Replacements in a minibinder against UbiE

The target was the ubiquinone/menaquinone biosynthesis C-methylase UbiE from Paracoccaceae.

Target sequence: MASAPDLAPSLVTDELDLIRRALPVAGADLLDLGCGDGAMARRLAEAGARVTAVEVSAAPVIDAAVTAIEGRAEALPLADAAFDAVLMLKSLHHVPIAGMEAGLREVARVLRPGGLLFCWEPVFAGPLNDIMRLFHDEQPQRAAALAALHRIIAEGTLEFVDERLFRTRIGFADFADFDRRMLHLPDLPQPVEGALLDQVRQAWDRIAAPRGGQFERLMRLTLARRP

Starting minibinder: MEKFKLLKPEEHTFDSEEELLKFAKELQNLPEDIDLKNTESDDYYLTMTDLDDGIFIDLIFKKGRIIAVFAEKKEGNKYFVVVFYTEKV

Here is the predicted structure of the unmutated complex.
């Protein structure tokens, strides 16, 4: 066995596989907390889960097999012990910092005993992050999320199962594609224009263009269990 | 598949940020003069983030081991530090 694969985090080409390795999806009651446009929720429903999807704004078009509700992590409009698993996929760091621990206590409440929290967050590092941080620096939010998660585990509200790194690919055809997908996000602190846009384009030319616009992102998975 | 376990949290108290940062560097086996703010090497990523309620120092080894230090800020410039670190099993 070569030592190089043992020395690097695994490349994950399909994030659904990470969930399937930890629990049987078919027939499971799943909460997709911070579901975005619902893409993962729809895939989980297609795999046979009963999916509830929660987002703070009115949910977009939702599959008939997905129950979509408007809600906040800090005060979920959901019953105690209703779910086999909760998914917070790149979403915990978008919870207001002051509410992150309350949100994680709500996760524990809505999980059945023995139920699982899947939480994964991009690591604040790497060449794509070096471009992104020029206009969308999420270091405080990501650090606060990890601090909250580790505090909740340390106090025993959720029981530690696993924490590990994995890699995913993300790519852009050119700067125009990057601009369209990343420079107009609704949570940006300011519009990306003028001198800031010039700075971002220069970073793109230096960092992304030599890579053909292709990156690997390092992700941190935390898996925890409701005791 | 590689697995890591969370070692038991350890509590520490420091009278100043300077003492806390020295401890964190020693715990993480980092040079005394390293800039904890944000540093990358061939082997790891290191970030330090000031939060309203404390300081989070995250050492992520590219091979997968993690050492995280959360220092909760208390009265009198004291910090209660909880260390979370993983060890390959």
């Amino acid at each position: 066995m070569a030592s190089a694969p043992d020395l690097a985090p695994s490349l994950v080409t399909d994030e659904l596989d990470l969930i399937r390795r930890a629990l049987p999806v078919a027939g499971a009651d799943l909460l997709d907390l911070g579901c975005g446009d619902g893409a993962m929720a729809r895939r989980l429903a297609e795999a046979g889960a009963r999916v509830t999807a929660v987002e703070v704004s009115a949910a977009p078009v939702i599959d008939a097999a997905v129950t979509a509700i408007e809600g906040r992590a800090e005060a979920l409009p959901l019953a105690d012990a209703a779910f086999d698993a909760v998914l917070m996929l790149k979403s915990l760091h978008h919870v207001p910092i002051a509410g992150m621990e309350a949100g994680l206590r709500e996760v524990a409440r809505v999980l059945r005993p023995g139920g699982l929290l899947f939480c994964w967050e991009p690591v604040f590092a790497g060449p794509l992050n070096d471009i992104m941080r020029l206009f969308h620096d999420e270091q405080p939010q990501r650090a606060a999320a990890l601090a909250a998660l580790h505090r909740i585990i340390a106090e025993g509200t959720l029981e530690f199962v696993d924490e590990r790194l994995f890699r995913t690919r993300i790519g852009f055809a050119d700067f125009a594609d990057f601009d369209r997908r990343m420079l107009h996000l609704p949570d940006l602190p300011q519009p990306v224009e003028g001198a800031l846009l010039d700075q971002v384009r220069q970073a793109w030319d230096r960092i992304a263009a030599p890579r053909g616009g292709q990156f690997e992102r390092l992700m941190r998975l935390t898996l925890a269990r409701r005791p | 598949m590689e697995k890591f376990k969370l070692l038991k949290p350890e509590e520490h108290t420091f009278d100043s940020e300077e003492e806390l940062l020295k401890f964190a560097k020693e715990l993480q086996n980092l040079p005394e003069d390293i800039d904890l703010k944000n540093t990358e090497s061939d082997d790891y990523y290191l970030t330090m983030t000031d939060l309203d309620d404390g300081i989070f120092i995250d050492l992520i080894f590219k091979k997968g081991r993690i050492i995280a230090v959360f220092a909760e800020k208390k009265e009198g410039n004291k910090y209660f530090v909880v260390v979370f670190y993983t060890e390959k099993v």

All structures and binding changes here were computed predictions, not measurements.

Mutant 1. Y45F+T47S+F56M+F84Y. Binder Tyr45 lay against target Ala125 and Leu218, while Thr47 grazed the target. Binder Phe56 covered target Ala143, Leu146 and Ala147, and Phe84 met target His150 and Ala154. The combination was predicted to be severely damaging. No reliable complex emerged, so blame could not be assigned, though flexible methionine may cover a helix face less well than a ring.

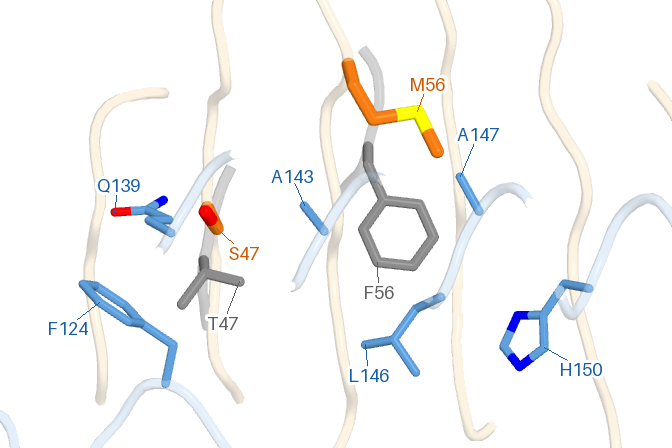
F56M and T47S overlaid on the earlier pose near target Gln139, Ala143, Leu146 and Ala147, with old side chains gray, new ones orange and target residues blue. Dashes in these pictures mark polar contacts in a single prediction; a bond that most other predictions lack is treated as absent in the text.

Mutant 2. P9A+F56L+F61I+I66L. Binder Pro9 touched target Ala154, Phe56 sat on the helix around target Ala143, Phe61 brushed target Leu165, and Ile66 contacted target Glu163, Leu165 and Arg220. These replacements were predicted to be very damaging, leaving no credible docking. All were nonpolar, suggesting that shape mattered as well as hydrophobicity.

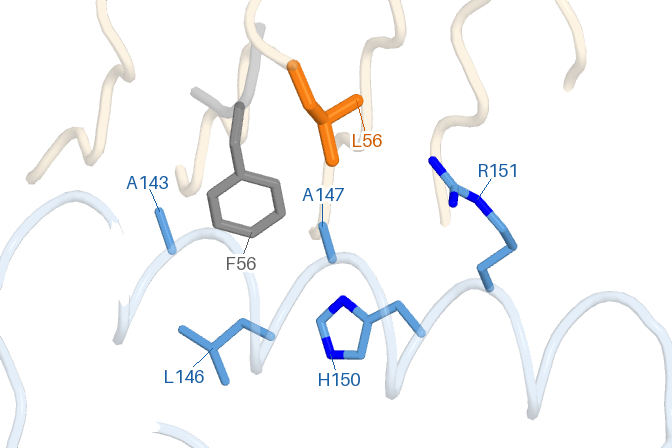
F56L overlaid near target Ala143, Leu146 and Ala147.

Mutant 3. F4E+L6W+L51Y+I60Q. On the binder's first strand, Phe4 skimmed target Phe160 and Leu6 rested on it. Binder Leu51 contacted target Pro140, Ala143 and Ala144, and Ile60 met target Val123 and Leu165. The prediction was heavily damaging, without a dependable pose. Larger rings may have crowded the interface, or glutamine may have suited its nonpolar neighbours poorly.

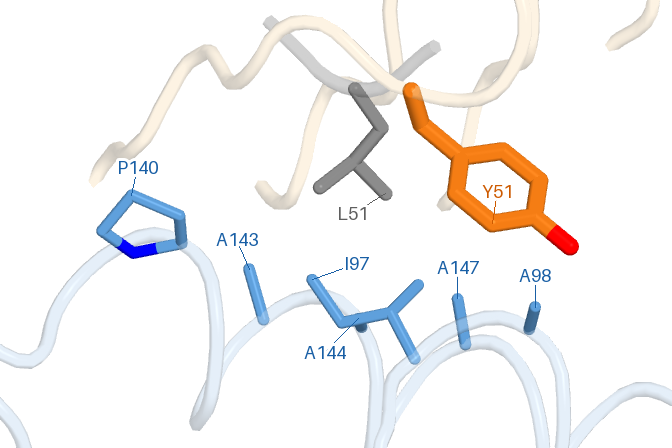
L51Y overlaid near target Pro140, Ala143 and Ala144.

Mutant 4. L51F+D53N+K63L+F84Y. Binder Leu51 and Phe84 lay along one target helix, whose Arg151 formed a salt bridge with binder Asp53; Lys63 hardly reached target Leu7. This mutant was also predicted to be strongly damaging and could not be placed reliably. Neutral asparagine cannot form a salt bridge, one possible cause among several.

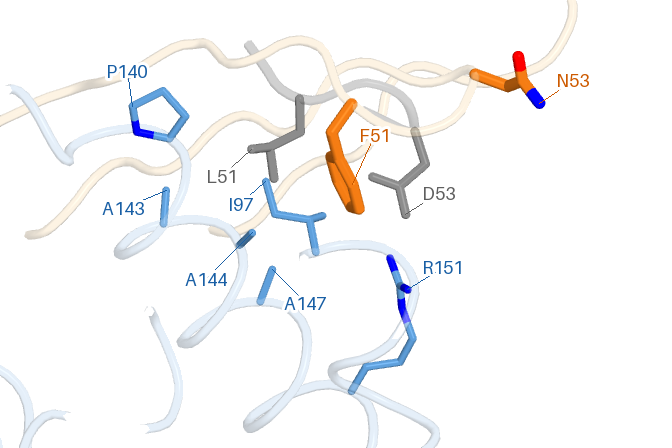
L51F and D53N overlaid near target Pro140, Ala144 and Arg151.

Mutant 5. L6I+T49V+I66S. Binder Leu6 contacted target Phe160, Thr49 hydrogen-bonded to target Gln139, and Ile66 lay over target Leu165. A severely damaging effect was predicted, with the binding mode unresolved. Valine lacks threonine's hydroxyl and serine offers little nonpolar surface, so either loss could have contributed.

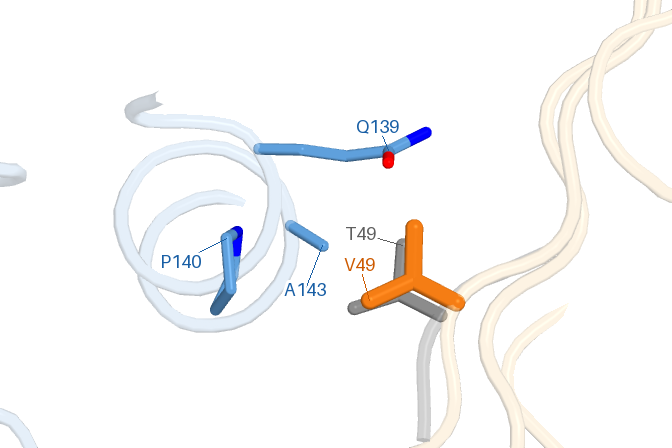
T49V beside target Gln139, Pro140 and Ala143.

Mutant 6. E2V+P9Q+L46A+A68N. Binder Glu2 only brushed target Leu7, Pro9 touched target Ala154, Leu46 had no lasting contact, and Ala68 grazed target His150 and Arg220. The set was predicted to be advantageous and became the working design. Binder Val2 packed against target Leu7 and Pro9 and made a backbone hydrogen bond with target Leu165, while Asn68 hydrogen-bonded to target His150. Binder Met1 also engaged target Ser10 and Leu18. Valine favors strands and may have helped pair the two proteins, apparently outweighing lost packing at binder Leu51 and Ile60.

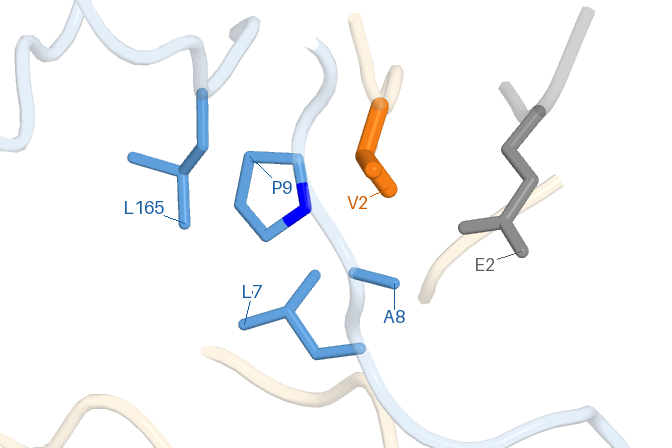
E2V near target Leu7, Pro9 and Leu165, with the old binder overlaid on the new pose.

Mutant 7. E40Q+F56I+K62T+F84D. Binder Glu40 skimmed target Gly126, and Lys62 shared a backbone hydrogen bond with target Leu7. Binder Phe56 covered its helical patch, and Phe84 contacted target His150, Ile153 and Ala154. The replacements were predicted to be highly damaging, and no trustworthy complex formed. Removing both rings and putting a charge against a largely nonpolar surface was a plausible cause.

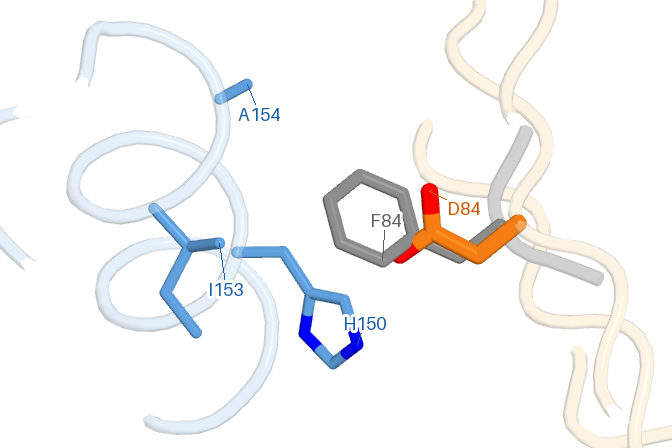
F84D overlaid near target His150, Ile153 and Ala154.

Mutant 8. D52P+K62S+V82L+T86F. Binder Asp52 and Val82 had no persistent contacts, Lys62 bonded to the backbone of target Leu7, and Thr86 just reached target Phe160 and Glu163. Predicted to be advantageous, this mutant became the working design. Binder Pro52 met target Ile97, Leu82 reached target His150 and Ala154, and Phe86 packed against target His150, Phe160 and Glu163. Together, the added nonpolar contacts probably outweighed the backbone bond lost at binder position 62.

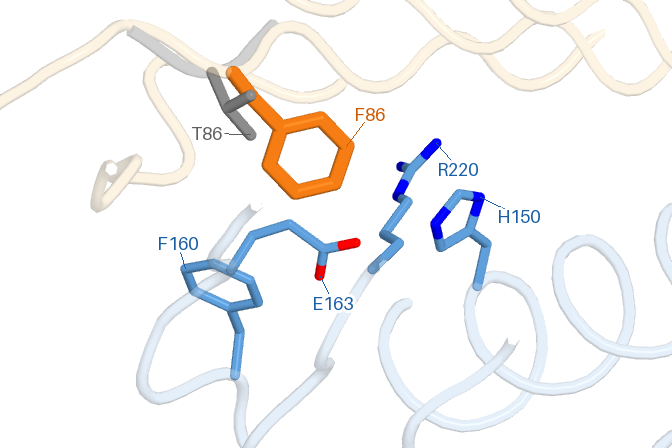
T86F among target His150, Phe160, Glu163 and Arg220.

Mutant 9. K3W+Q9W+F61L. Binder Lys3 lay against target Arg164 despite their like charges, Gln9 grazed target Ala154, and Phe61 grazed target Leu7. The changes were predicted to be tolerated, and the working design was kept. Binder Trp3 contacted target Asp162 and Arg164, and Trp9 covered target Ala154. The contacts did not explain why extra packing and removal of a repulsion brought no gain.

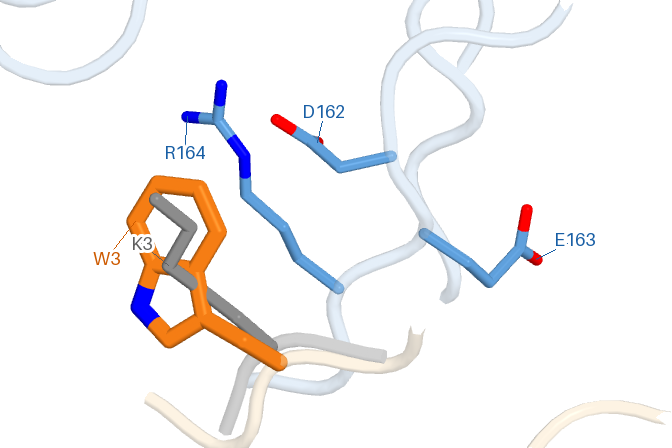
K3W beside target Asp162, Glu163 and Arg164.

Mutant 10. V2T+L6Y+F84N+F86N. Binder Val2 paired with target Leu165, Leu6 touched target Phe160, and Phe84 and Phe86 both met target His150. This set was predicted to be very damaging. Binder Thr2 lost the backbone pairing and Tyr6 lost steady contact. Binder Asn84 hydrogen-bonded to target His150 but left Ile153 and Ala154, while Asn86 kept only target Phe160. A new polar bond apparently could not repay these losses.

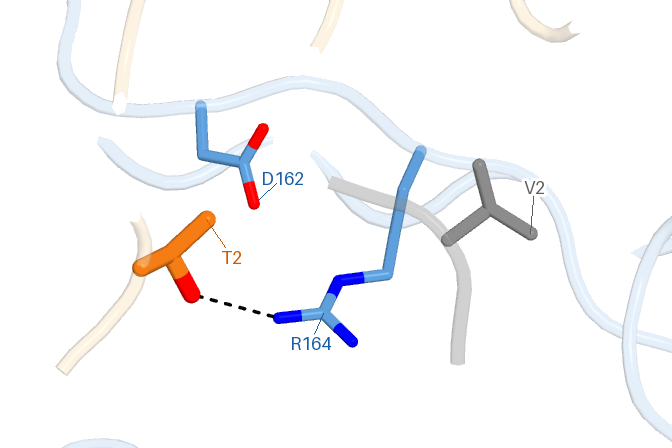
V2T near target Asp162 and Arg164, with the old binder overlaid.

Mutant 11. V2E+F4L+N68S+F84P. Binder Val2 and Phe4 made backbone bonds with target Leu165 and Glu163, respectively. Binder Asn68 hydrogen-bonded to target Arg220, and Phe84 sat by target Ile153. The result was predicted to be severely damaging. The binder shifted, both backbone bonds disappeared, and its Pro84 held no contact, although Ser68 retained the bond to target Arg220. Lost pairing probably contributed, and proline may have distorted its own strand.

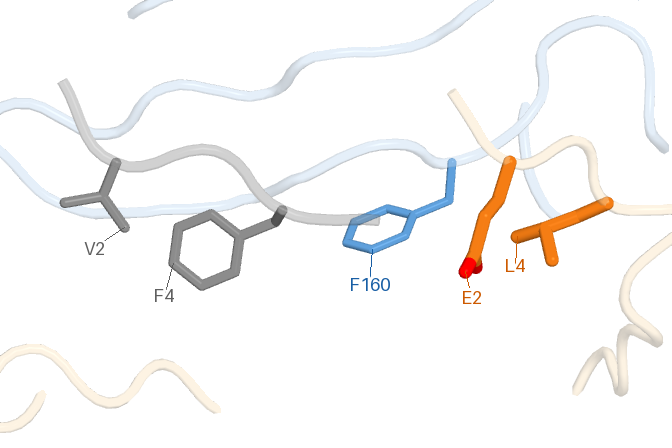
F4L and V2E with target Phe160, the old binder overlaid on the new pose.

Mutant 12. F4N+L6W+G64A. Binder Phe4 packed against target Glu163 and Leu165, Leu6 met target Phe160, and Gly64 brushed target Leu7. The model predicted a strongly damaging effect. The binder moved, its Asn4 and Trp6 only skimmed the target, and its Met1 left target Ser10 and Leu18. The first strand again seemed to have lost its grip.

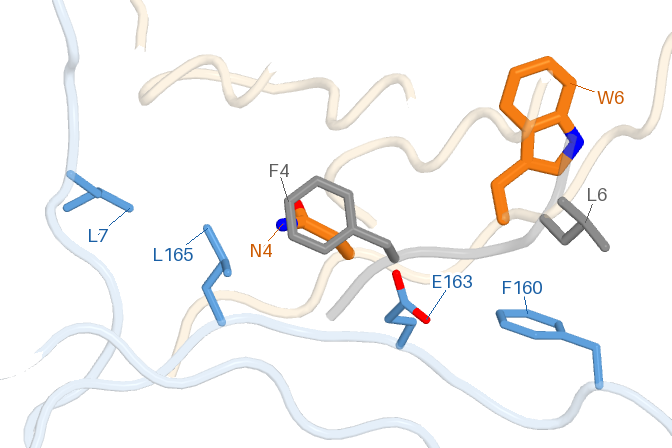
F4N and L6W near target Leu7, Phe160, Glu163 and Leu165.

Mutant 13. F4M+K37S+Y45Q+F70S. Binder Phe4 paired with target Glu163, Lys37 grazed target Gln139, and Phe70 contacted target Ala147 and Arg151. Binder Tyr45 lay on target Met1 and the Val123–Ala125 loop, hydrogen-bonding to its backbone. This mutant was predicted to be tolerated and was not carried forward. Binder Met4 preserved phenylalanine's pairing and packing, perhaps through its long nonpolar chain. Binder Gln45 scarcely reached the loop and Ser70 kept only target Ala147, suggesting that both rings were dispensable.

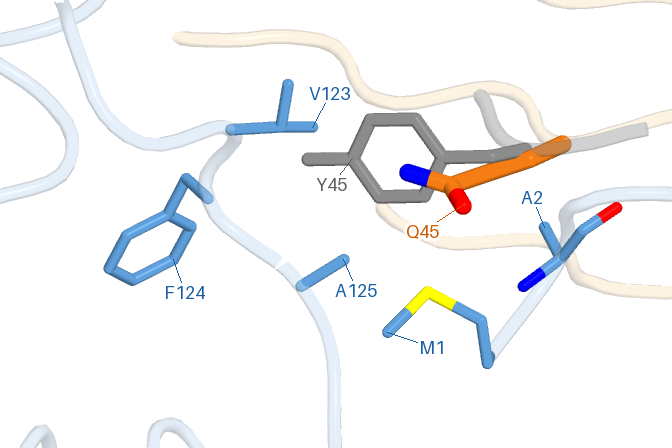
Y45Q near target Met1, Val123, Phe124 and Ala125.

Mutant 14. K3L+I60T+G64S+F86Y. Binder Lys3 adjoined target Arg164, Ile60 touched target Val123, Gly64 skimmed target Leu7, and Phe86 met target His150, Phe160 and Glu163. The combination was predicted to be highly damaging, with no convincing pose. Added hydroxyls at the nonpolar binder positions 60 and 86, or the loss of glycine's flexibility, might have been responsible.

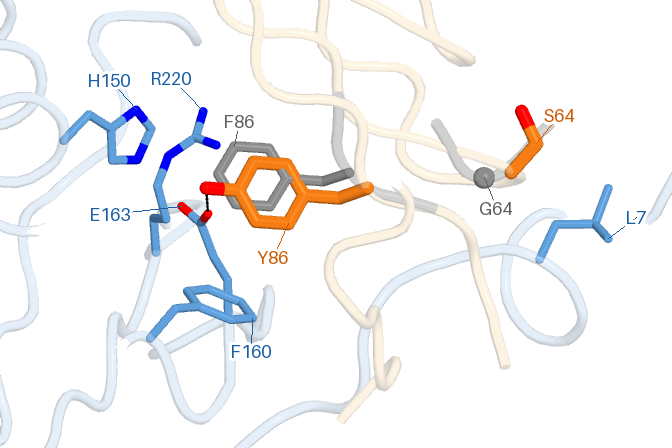
F86Y and G64S overlaid near target Leu7, His150, Phe160 and Glu163.

Mutant 15. T39V+Y45L+Y85I. Binder Thr39 and Tyr85 lacked steady contacts, while Tyr45 engaged target Met1 and the Val123–Ala125 loop. The replacements were predicted to be advantageous and entered the working design. Binder Leu45 kept only target Met1, and Val39 and Ile85 made no lasting contact. Elsewhere, binder Glu40 bonded to the backbone of target Gly126, though near like-charged Asp130, and Leu51 regained target Ala143. The benefit may have been indirect, since these contacts did not clearly explain it.

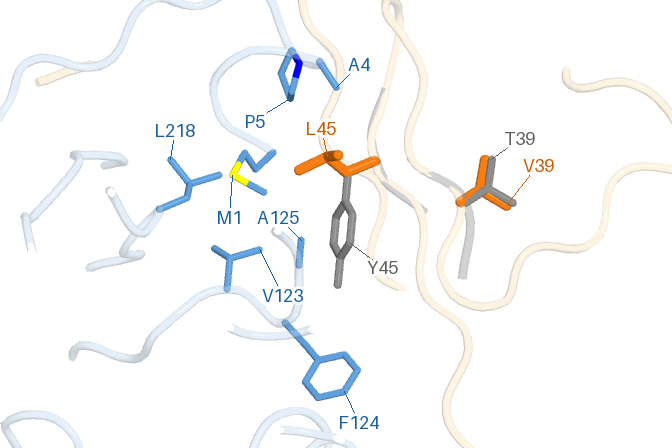
Y45L and T39V near target Met1, Val123, Phe124 and Ala125.

The best design combined mutants 6, 8 and 15. Its interface was modelled confidently and predicted to be far better than the starting one.

Final sequence: MVKFKLLKQEEHTFDSEEELLKFAKELQNLPEDIDLKNVESDDYLATMTDLPDGIFIDLIFSKGRIINVFAEKKEGNKYFVLVFIFEKV

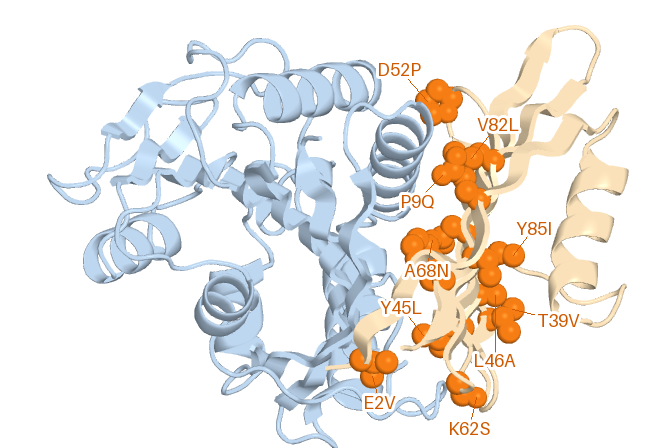
The final complex, with the target pale blue, the binder pale orange and side chains differing from the start shown as orange spheres.

Because replacements always came in groups, individual preferences remained inferences. The predictions favored a binder strand paired with target Glu163–Leu165, carrying valine at position 2, phenylalanine or methionine at 4, and leucine at 6 against target Phe160. They also favored nonpolar cover along the target's Pro140–Ala154 helix, supplied by binder Leu51, Phe56, Leu82, Phe84 and Phe86, with Ile60 and Ile66 on target Val123 and Leu165.

The retained polar contacts joined binder Thr49 to target Gln139, Asp53 to target Arg151, and Asp58 and Asn68 to target Arg220. Binder positions 3, 9, 45 and 70 appeared permissive. The predictions argued against polar residues at binder positions 2, 4, 60 and 86, bulky rings at 6 and 51, and any tested substitute for Phe56 or Phe84.